# Mutating a minibinder against Entamoeba COMM domain-containing protein 3

Target sequence: MEIPDGVCKELNQELTVLSEDQLKTQCENIVQEICNGDEMDSRSDTLYECICLVFLEGAKNDIEKDQFMEVLEANEIGNKQKRSVLAEIYDLHKEVLRNILKETTTILTKIIGVSWKLDFFVRPEHKEISPVFLVTLKTKEQNNEGKLDFVCTHEEMEDLITKLKDAQQQIERSASHV

Starting binder sequence: SDYEELAEQAVSLILALAEEYEEIKEEEDEDETEEYAEILADVIKFLFALANGLSPDEVEVIVVNGKIIIIR

Predicted structure:
């Protein structure tokens, strides 16, 4: 189980201002919000995101309470008392969290459109002209429209198409078993 | 041109997969929806990596209660 250094730093900052009782209350609330999926979209504070990641990563890897404590200690997260609170809450809810990971309904941002622009990258020193695809995914989440922009080279576009075809093929195999 | 055909193929595939996923969500079959989400996770990982200039190997995706959580 690996915890990103950025998460460890942000979590420690959040832990510094919490008592053990406040931490316990916050973690219980966070677990309840994880279990109550629809409300998960409305909360995005730093403590929520860090605890969510650490607990779910632990549950994904089926980490036992003692090993969870060791991971927290190795990453220098909190003090002994706060690590004990985190590990206790994790252990109490691990099986519920594992069931959620197993039975999770994925809410992909609804893709409502795709547009692209072909452009050419010119390298005068090499006398090369290379295609560049400027792709925009138009998204909608509840009442908010958004977009995801990315740039593909020719090779990256071919890789994307391969992954899309692989996904379509897997979906077709799954549907034929129904 | 050939480049335009490649881009249109990607557009068609993206829209087809998005429509299929939305149809499955409307049927409210949680097991089927989760299965499709796991299949799409590799595509989402690849798209996120491209959008942020990362290698796909640097990105991990977890699906939780219908929310995709990206772990780096």
């Amino acid at each position: 189980m690996e915890i990103p250094d950025g998460v460890c730093k942000e979590l420690n900052q959040e832990l510094t201002v919490l008592s053990e009782d406040q931490l316990k209350t916050q973690c219980e609330n966070i677990v309840q919000e994880i279990c109550n999926g629809d409300e998960m979209d409305s909360r995005s504070d730093t403590l929520y995101e860090c605890i969510c990641l650490v607990f779910l990563e632990g549950a994904k890897n089926d980490i036992e309470k003692d090993q969870f404590m060791e991971v927290l200690e190795a990453n220098e997260i909190g003090n002994k008392q706060k690590r004990s609170v985190l590990a206790e809450i994790y252990d109490l809810h691990k099986e519920v969290l594992r069931n959620i990971l197993k039975e999770t309904t994925t809410i992909l941002t609804k893709i409502i459109g795709v547009s692209w622009k072909l452009d050419f990258f010119v390298r005068p020193e090499h006398k090369e002209i290379s295609p560049v695809f400027l792709v925009t995914l138009k998204t909608k989440e509840q009442n908010n429209e958004g977009k995801l922009d990315f740039v593909c080279t020719h090779e990256e576009m071919e890789d994307l198409i391969t992954k899309l075809k692989d996904a379509q093929q897997q979906i077709e195999r799954s549907a034929s078993h129904v | 041109s050939d480049y335009e055909e490649l881009a249109e193929q990607a557009v068609s595939l993206i829209l087809a997969l998005a429509e299929e996923y939305e149809e499955i969500k409307e049927e409210e079959d949680e097991d089927e929806t989760e299965e499709y989400a796991e299949i799409l996770a590799d595509v989402i990982k690849f798209l996120f990596a491209l959008a942020n200039g990362l290698s796909p190997d640097e990105v991990e995706v977890i699906v939780v209660n219908g929310k995709i959580i990206i772990i780096r």

All structures and binding outcomes described here were computed predictions, not measurements.

## Mutant 1: p.Ala10Ile

Following p.Ala10Ile, the complex was predicted to be far less stable than with the starting binder, which remained the incumbent. Ala10, in binder helix 1, had rested against target Ile161, whereas the mutant could not be placed reliably. Isoleucine probably exceeded the room available.

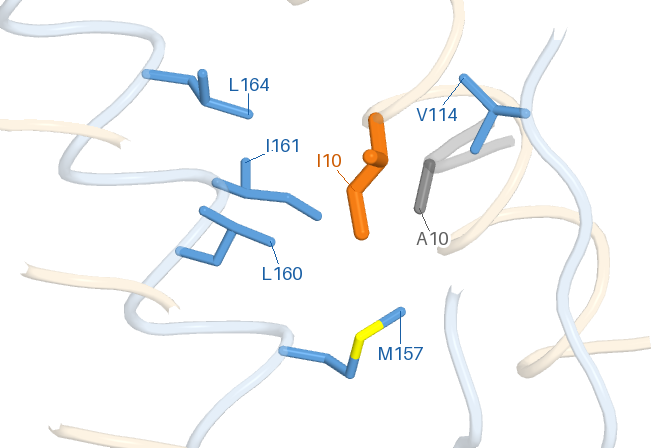
p.Ala10Ile, with the old side chain in gray, the new in orange, and target residues including Met157, Ile161 and Leu164 in blue. Dashes in these pictures mark polar contacts in a single prediction; the text counts only contacts that most of the models share.

## Mutant 2: p.Glu4Pro, p.Glu35Met, p.Ile62Trp, p.Lys67Glu

The predicted verdict on this quadruple mutant was beneficial, and it became the incumbent. In the binder's helices, Pro4 still met target Trp116, while Met35 replaced a hydrogen bond to target Ser174 with packing. In the strands, Trp62 lay against target Tyr48 and Cys52, where isoleucine had only grazed the target, and residue 67 moved from target Met40 to Lys60.

The binder shifted, bringing its Phe48 and Ala51 onto target Ile107 and Leu148 but losing a backbone hydrogen bond to target Thr104. Added nonpolar packing may have helped, though no single mutation could be credited.

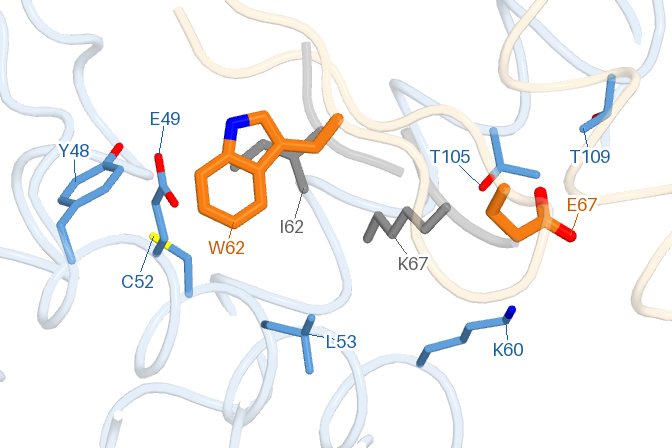
p.Lys67Glu and p.Ile62Trp near target Tyr48, Cys52 and Lys60, with the old binder superposed on the new pose.

## Mutant 3: p.Glu60Thr

Here p.Glu60Thr kept predicted binding about steady and was not retained. This strand 1 residue brushed target Tyr48 before and Gly37 afterward, suggesting a peripheral role.

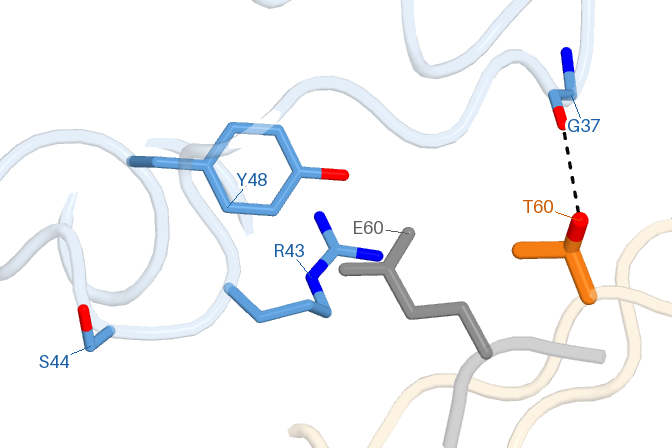
p.Glu60Thr near target Gly37 and Tyr48.

## Mutant 4: p.Glu8Arg, p.Tyr21Leu, p.Leu47Gln, p.Ala51Ser

With these mutations made, recognition of the target was expected to deteriorate, so the incumbent stayed. Binder Arg8 lost glutamate's hydrogen bond to target Trp116, and Leu21 lost a faint contact with target Leu108. In helix 2, Gln47 and Ser51 both hydrogen-bonded to the backbone of target Val151, but the pose moved and binder residues 46 and 47 left target Leu160. The new bonds may not have repaid the lost hydrophobic packing, although individual effects were unresolved.

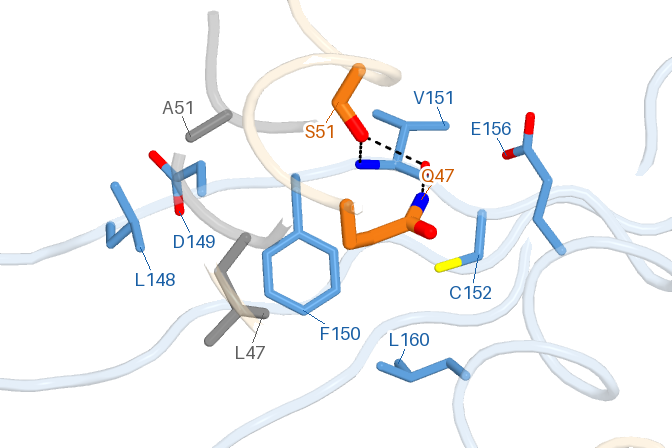
p.Leu47Gln and p.Ala51Ser near target Phe150, Val151 and Leu160.

## Mutant 5: p.Asn65Gly

Following p.Asn65Gly, the modelled complex was about equally stable, and asparagine was kept. The binder loop gave up its packing and hydrogen bond with target Glu57. Such bonds can be worth little when water competes for both partners.

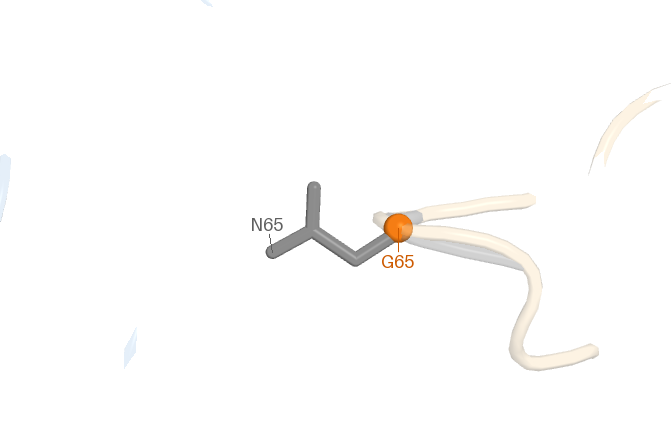
p.Asn65Gly, with the old binder superposed on the new pose and no target residue near enough to draw.

## Mutant 6: p.Leu6Phe

The computed verdict on p.Leu6Phe was detrimental, and it was dropped. In helix 1, phenylalanine preserved leucine's contacts with target Met157, Glu158 and Ile161 and added Phe133 and His154. Elsewhere, binder Asn65 lost its hydrogen bond. The extra local contacts did not explain the decline, though the rigid ring may have fitted awkwardly.

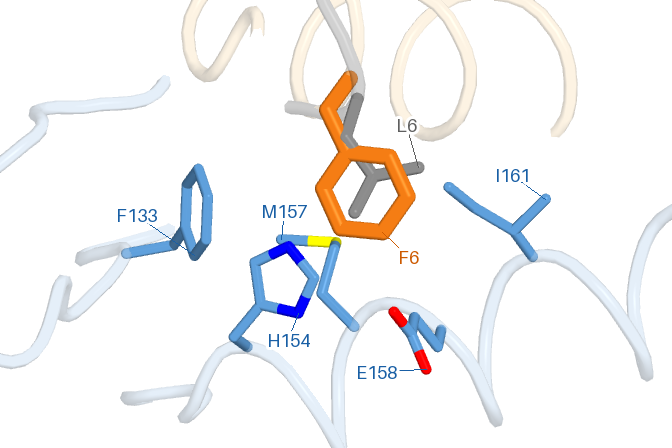
p.Leu6Phe among target Phe133, His154, Met157, Glu158 and Ile161.

## Mutant 7: p.Glu8Met, p.Leu13Val, p.Leu17Trp, p.Arg72Pro

Here the four mutations sharply lowered predicted binding and were discarded. No dependable pose emerged. In the incumbent, Leu13 and Leu17 had covered target Leu164, Glu8 had hydrogen-bonded to target Trp116, and Arg72 had shared a backbone hydrogen bond with target Gly37. Reshaping the leucine pair or disturbing either bond could have contributed.

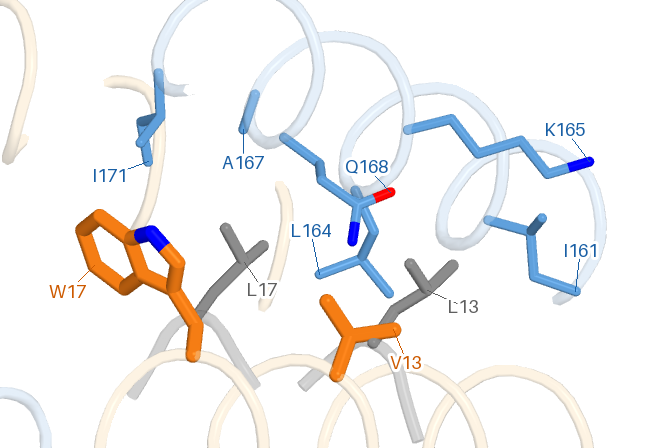
p.Leu17Trp and p.Leu13Val near target Leu164 and Gln168, with the mutant superposed on the earlier pose.

## Mutant 8: p.Tyr21Ile

With p.Tyr21Ile in place, recognition was predicted to worsen, so tyrosine stayed. This helix 1 residue had only skimmed target Leu108, and isoleucine made no lasting contact. So small a loss hardly explained the result; tyrosine may also have supported the binder's own fold.

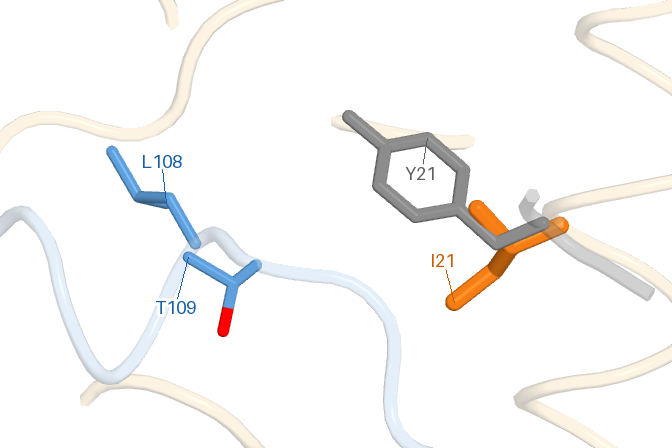
p.Tyr21Ile near target Leu108 and Thr109.

## Mutant 9: p.Leu15Ser, p.Met35His, p.Phe46His, p.Leu47Trp

Following these mutations, the complex was predicted to be much less stable, and the incumbent stood. The mutant had no trustworthy placement. Previously, binder Leu15 had met target Gly113 and Val114, Met35 had met target Ser174, and Phe46 and Leu47 had shared target Leu160. Three more polar side chains and a bulky tryptophan plausibly disrupted the packing of both helices, but their effects could not be separated.

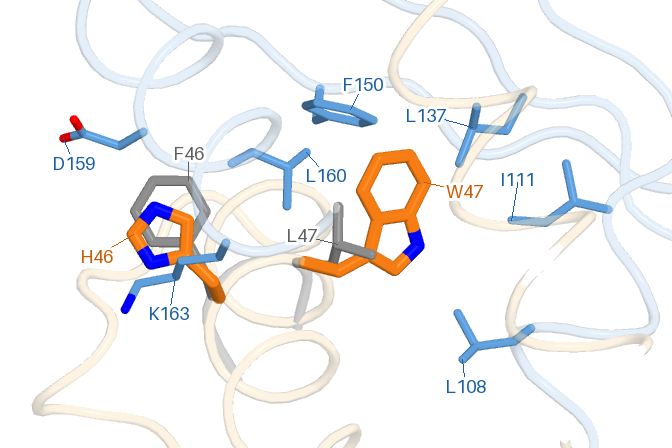
p.Leu47Trp and p.Phe46His near target Phe150, Asp159, Leu160 and Lys163.

## Mutant 10: p.Tyr36Glu

The modelled verdict on p.Tyr36Glu was strongly detrimental, and it was rejected. Tyr36 in helix 2 had leaned on target Ile171, whereas glutamate only grazed it, and binder Met35 lost target Ser174. A charged carboxylate was probably poor cover for the nonpolar isoleucine.

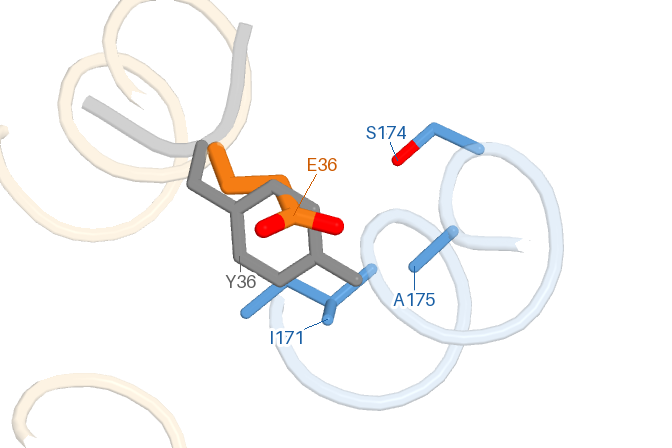
p.Tyr36Glu near target Ile171, Ser174 and Ala175.

## Mutant 11: p.Val11Lys

Here p.Val11Lys raised predicted binding and joined the incumbent. This helix 1 position kept its contact with target Val114, presumably through lysine's hydrocarbon stem. A close approach of like charges, binder Glu30 and target Glu2, disappeared, but it had also vanished in mutants that brought no gain. The contacts therefore left the improvement unexplained.

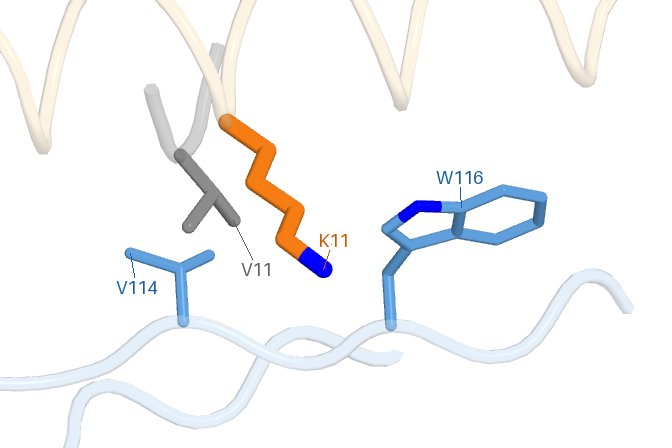
p.Val11Lys near target Val114 and Trp116.

## Mutant 12: p.Tyr36Met

With p.Tyr36Met made, recognition was expected to continue essentially unaltered, and tyrosine was retained. Methionine covered target Ile171 as the ring had. Set beside the glutamate result, this suggested that position 36 needed nonpolar surface, which did not have to be aromatic.

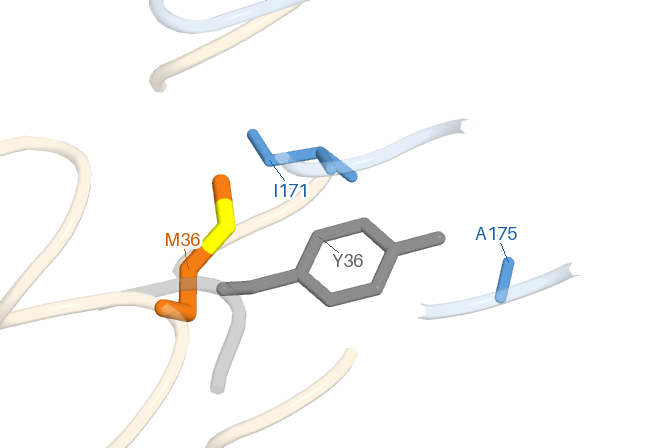
p.Tyr36Met near target Ile171 and Ala175.

## Mutant 13: p.Pro4Leu, p.Ala7Met, p.Lys11Leu, p.Trp62Ile

Following this combination, the computed complex was far less stable, and none of it was kept. Binder Met7 reached beyond alanine's partners, target Trp116 and Phe133, to Val135 and Met157. Binder Leu11 gained target Trp116, while Leu4 lost target Leu118 and Ile62 lost target Lys60. Binder Glu8 also lost its packing and hydrogen bond with target Trp116. Crowding along helix 1 was plausible, but no mutation was isolated.

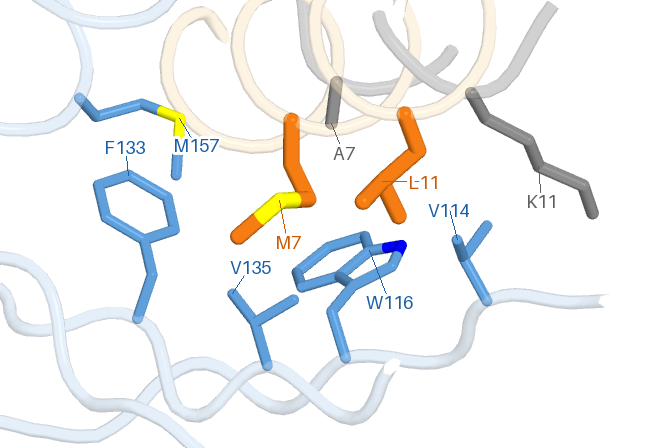
p.Ala7Met and p.Lys11Leu near target Val114, Trp116 and Phe133.

## Mutant 14: p.Glu32Tyr

The predicted verdict on p.Glu32Tyr was inconsequential, leaving the incumbent unchanged. Glu32 in helix 2 had no persistent partner, and tyrosine scarcely reached target Ala175, probably burying too little surface to matter.

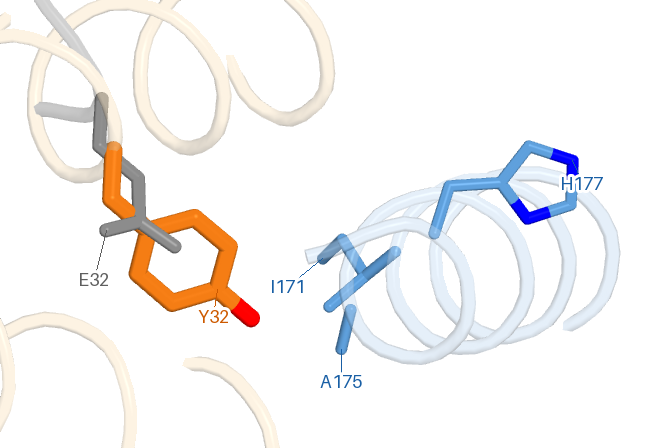
p.Glu32Tyr near target Ile171, Ala175 and His177.

## Mutant 15: p.Leu47Ile

Here p.Leu47Ile raised modelled binding and was carried forward. This helix 2 residue kept target Phe150 and Leu160 but released Leu137. Elsewhere, binder Ala18 regained target Ile111, and binder Ile68 formed a hydrogen bond with target Leu108, backbone to backbone. Changing shape while staying hydrophobic may have let strand 2 settle against the target.

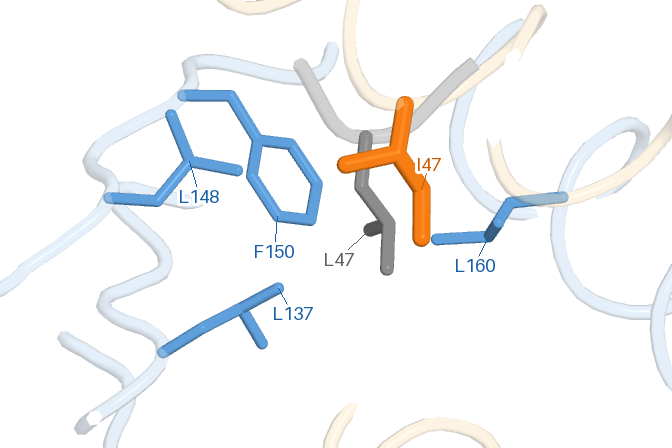
p.Leu47Ile among target Leu137, Leu148, Phe150 and Leu160.

## Mutant 16: p.Ala10Val

With p.Ala10Val introduced, recognition was expected to stay about the same, so alanine remained. Valine kept target Ile161 and added Met157, Leu160 and Leu164 without evident benefit. Isoleucine, only one carbon larger, had fared far worse in the starting binder, suggesting a tight size limit, although the backgrounds differed.

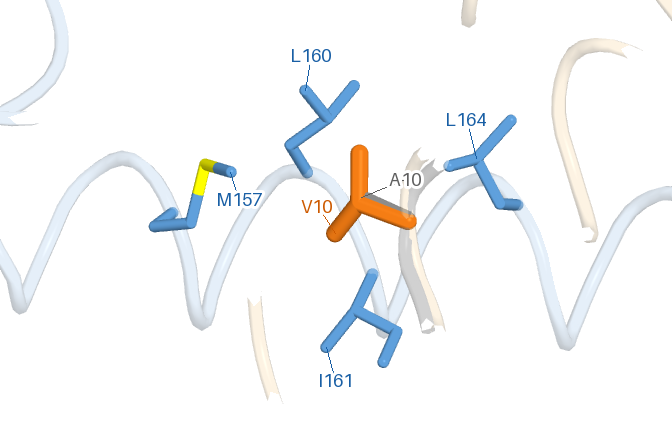
p.Ala10Val among target Met157, Leu160, Ile161 and Leu164.

## Mutant 17: p.Lys11Tyr

Following p.Lys11Tyr, predicted stability of the complex fell steeply, and lysine stayed. Binder Lys11 had lain against target Val114, but the mutant found no convincing pose. A broad, rigid ring may not have fitted where compact valine and flexible lysine had.

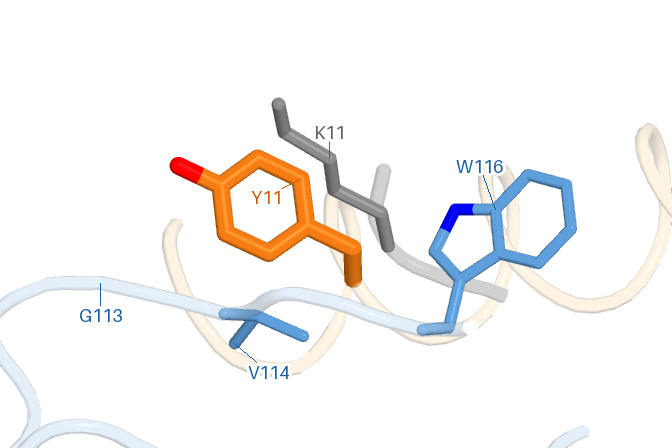
p.Lys11Tyr near target Gly113, Val114 and Trp116.

## Mutant 18: p.Val64Trp

The computed verdict on p.Val64Trp was neutral, and it was not adopted. This strand 1 residue exchanged target Lys60 for Arg98, Leu101 and Lys102, apparently trading one patch for another of similar value.

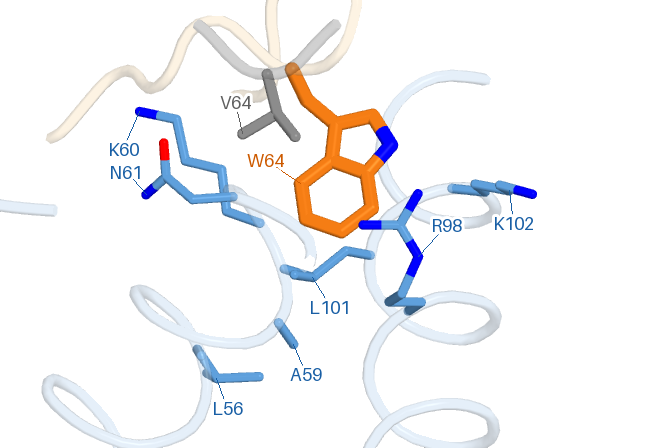
p.Val64Trp near target Lys60, Arg98, Leu101 and Lys102, with the old binder superposed on the new pose.

## The final design and the target's preferences

The best design was mutant 15, predicted to bind far better than the start. It carried p.Glu4Pro, p.Val11Lys, p.Glu35Met, p.Leu47Ile, p.Ile62Trp and p.Lys67Glu.

Final binder sequence: SDYPELAEQAKSLILALAEEYEEIKEEEDEDETEMYAEILADVIKFIFALANGLSPDEVEVWVVNGEIIIIR

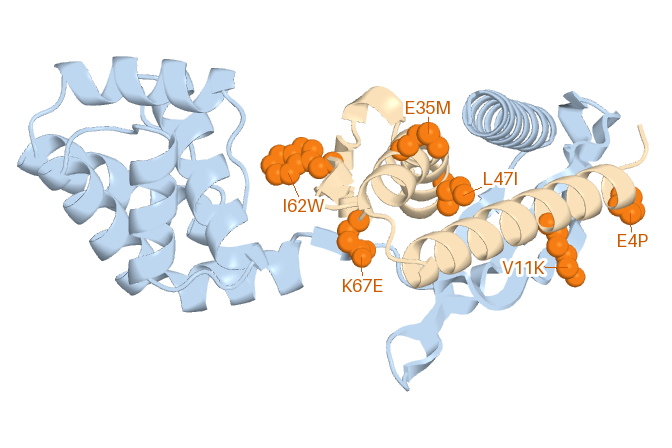
The final complex, with the target pale blue, the binder pale orange and side chains that differ from the start as orange spheres.

The predictions favored two largely hydrophobic helix faces and a paired strand. On helix 1, Tyr3, Pro4 and Ala7 covered the target's aromatic patch around Trp116 and Phe133, Glu8 hydrogen-bonded to that tryptophan, and Leu13, Ile14 and Leu17 surrounded target Leu164. On helix 2, Tyr36 and Ile39 met target Ile171, while Phe46, Ile47 and Leu50 covered the region of target Phe150 and Leu160. The backbones of binder Ile68 and Ile70 paired with target Leu108 and Thr106.

Among the binder side chains tested, the predictions favored alanine or valine at 10, leucine over phenylalanine at 6, lysine at 11, tyrosine at 21, tyrosine or methionine at 36, and isoleucine at 47. They disfavored isoleucine at 10 or 21, tyrosine at 11, glutamate at 36, and combinations that put polar or oversized groups into the helix faces. Single changes at 32, 60, 64 and 65 mattered little, and fit appeared to count for more than added contacts.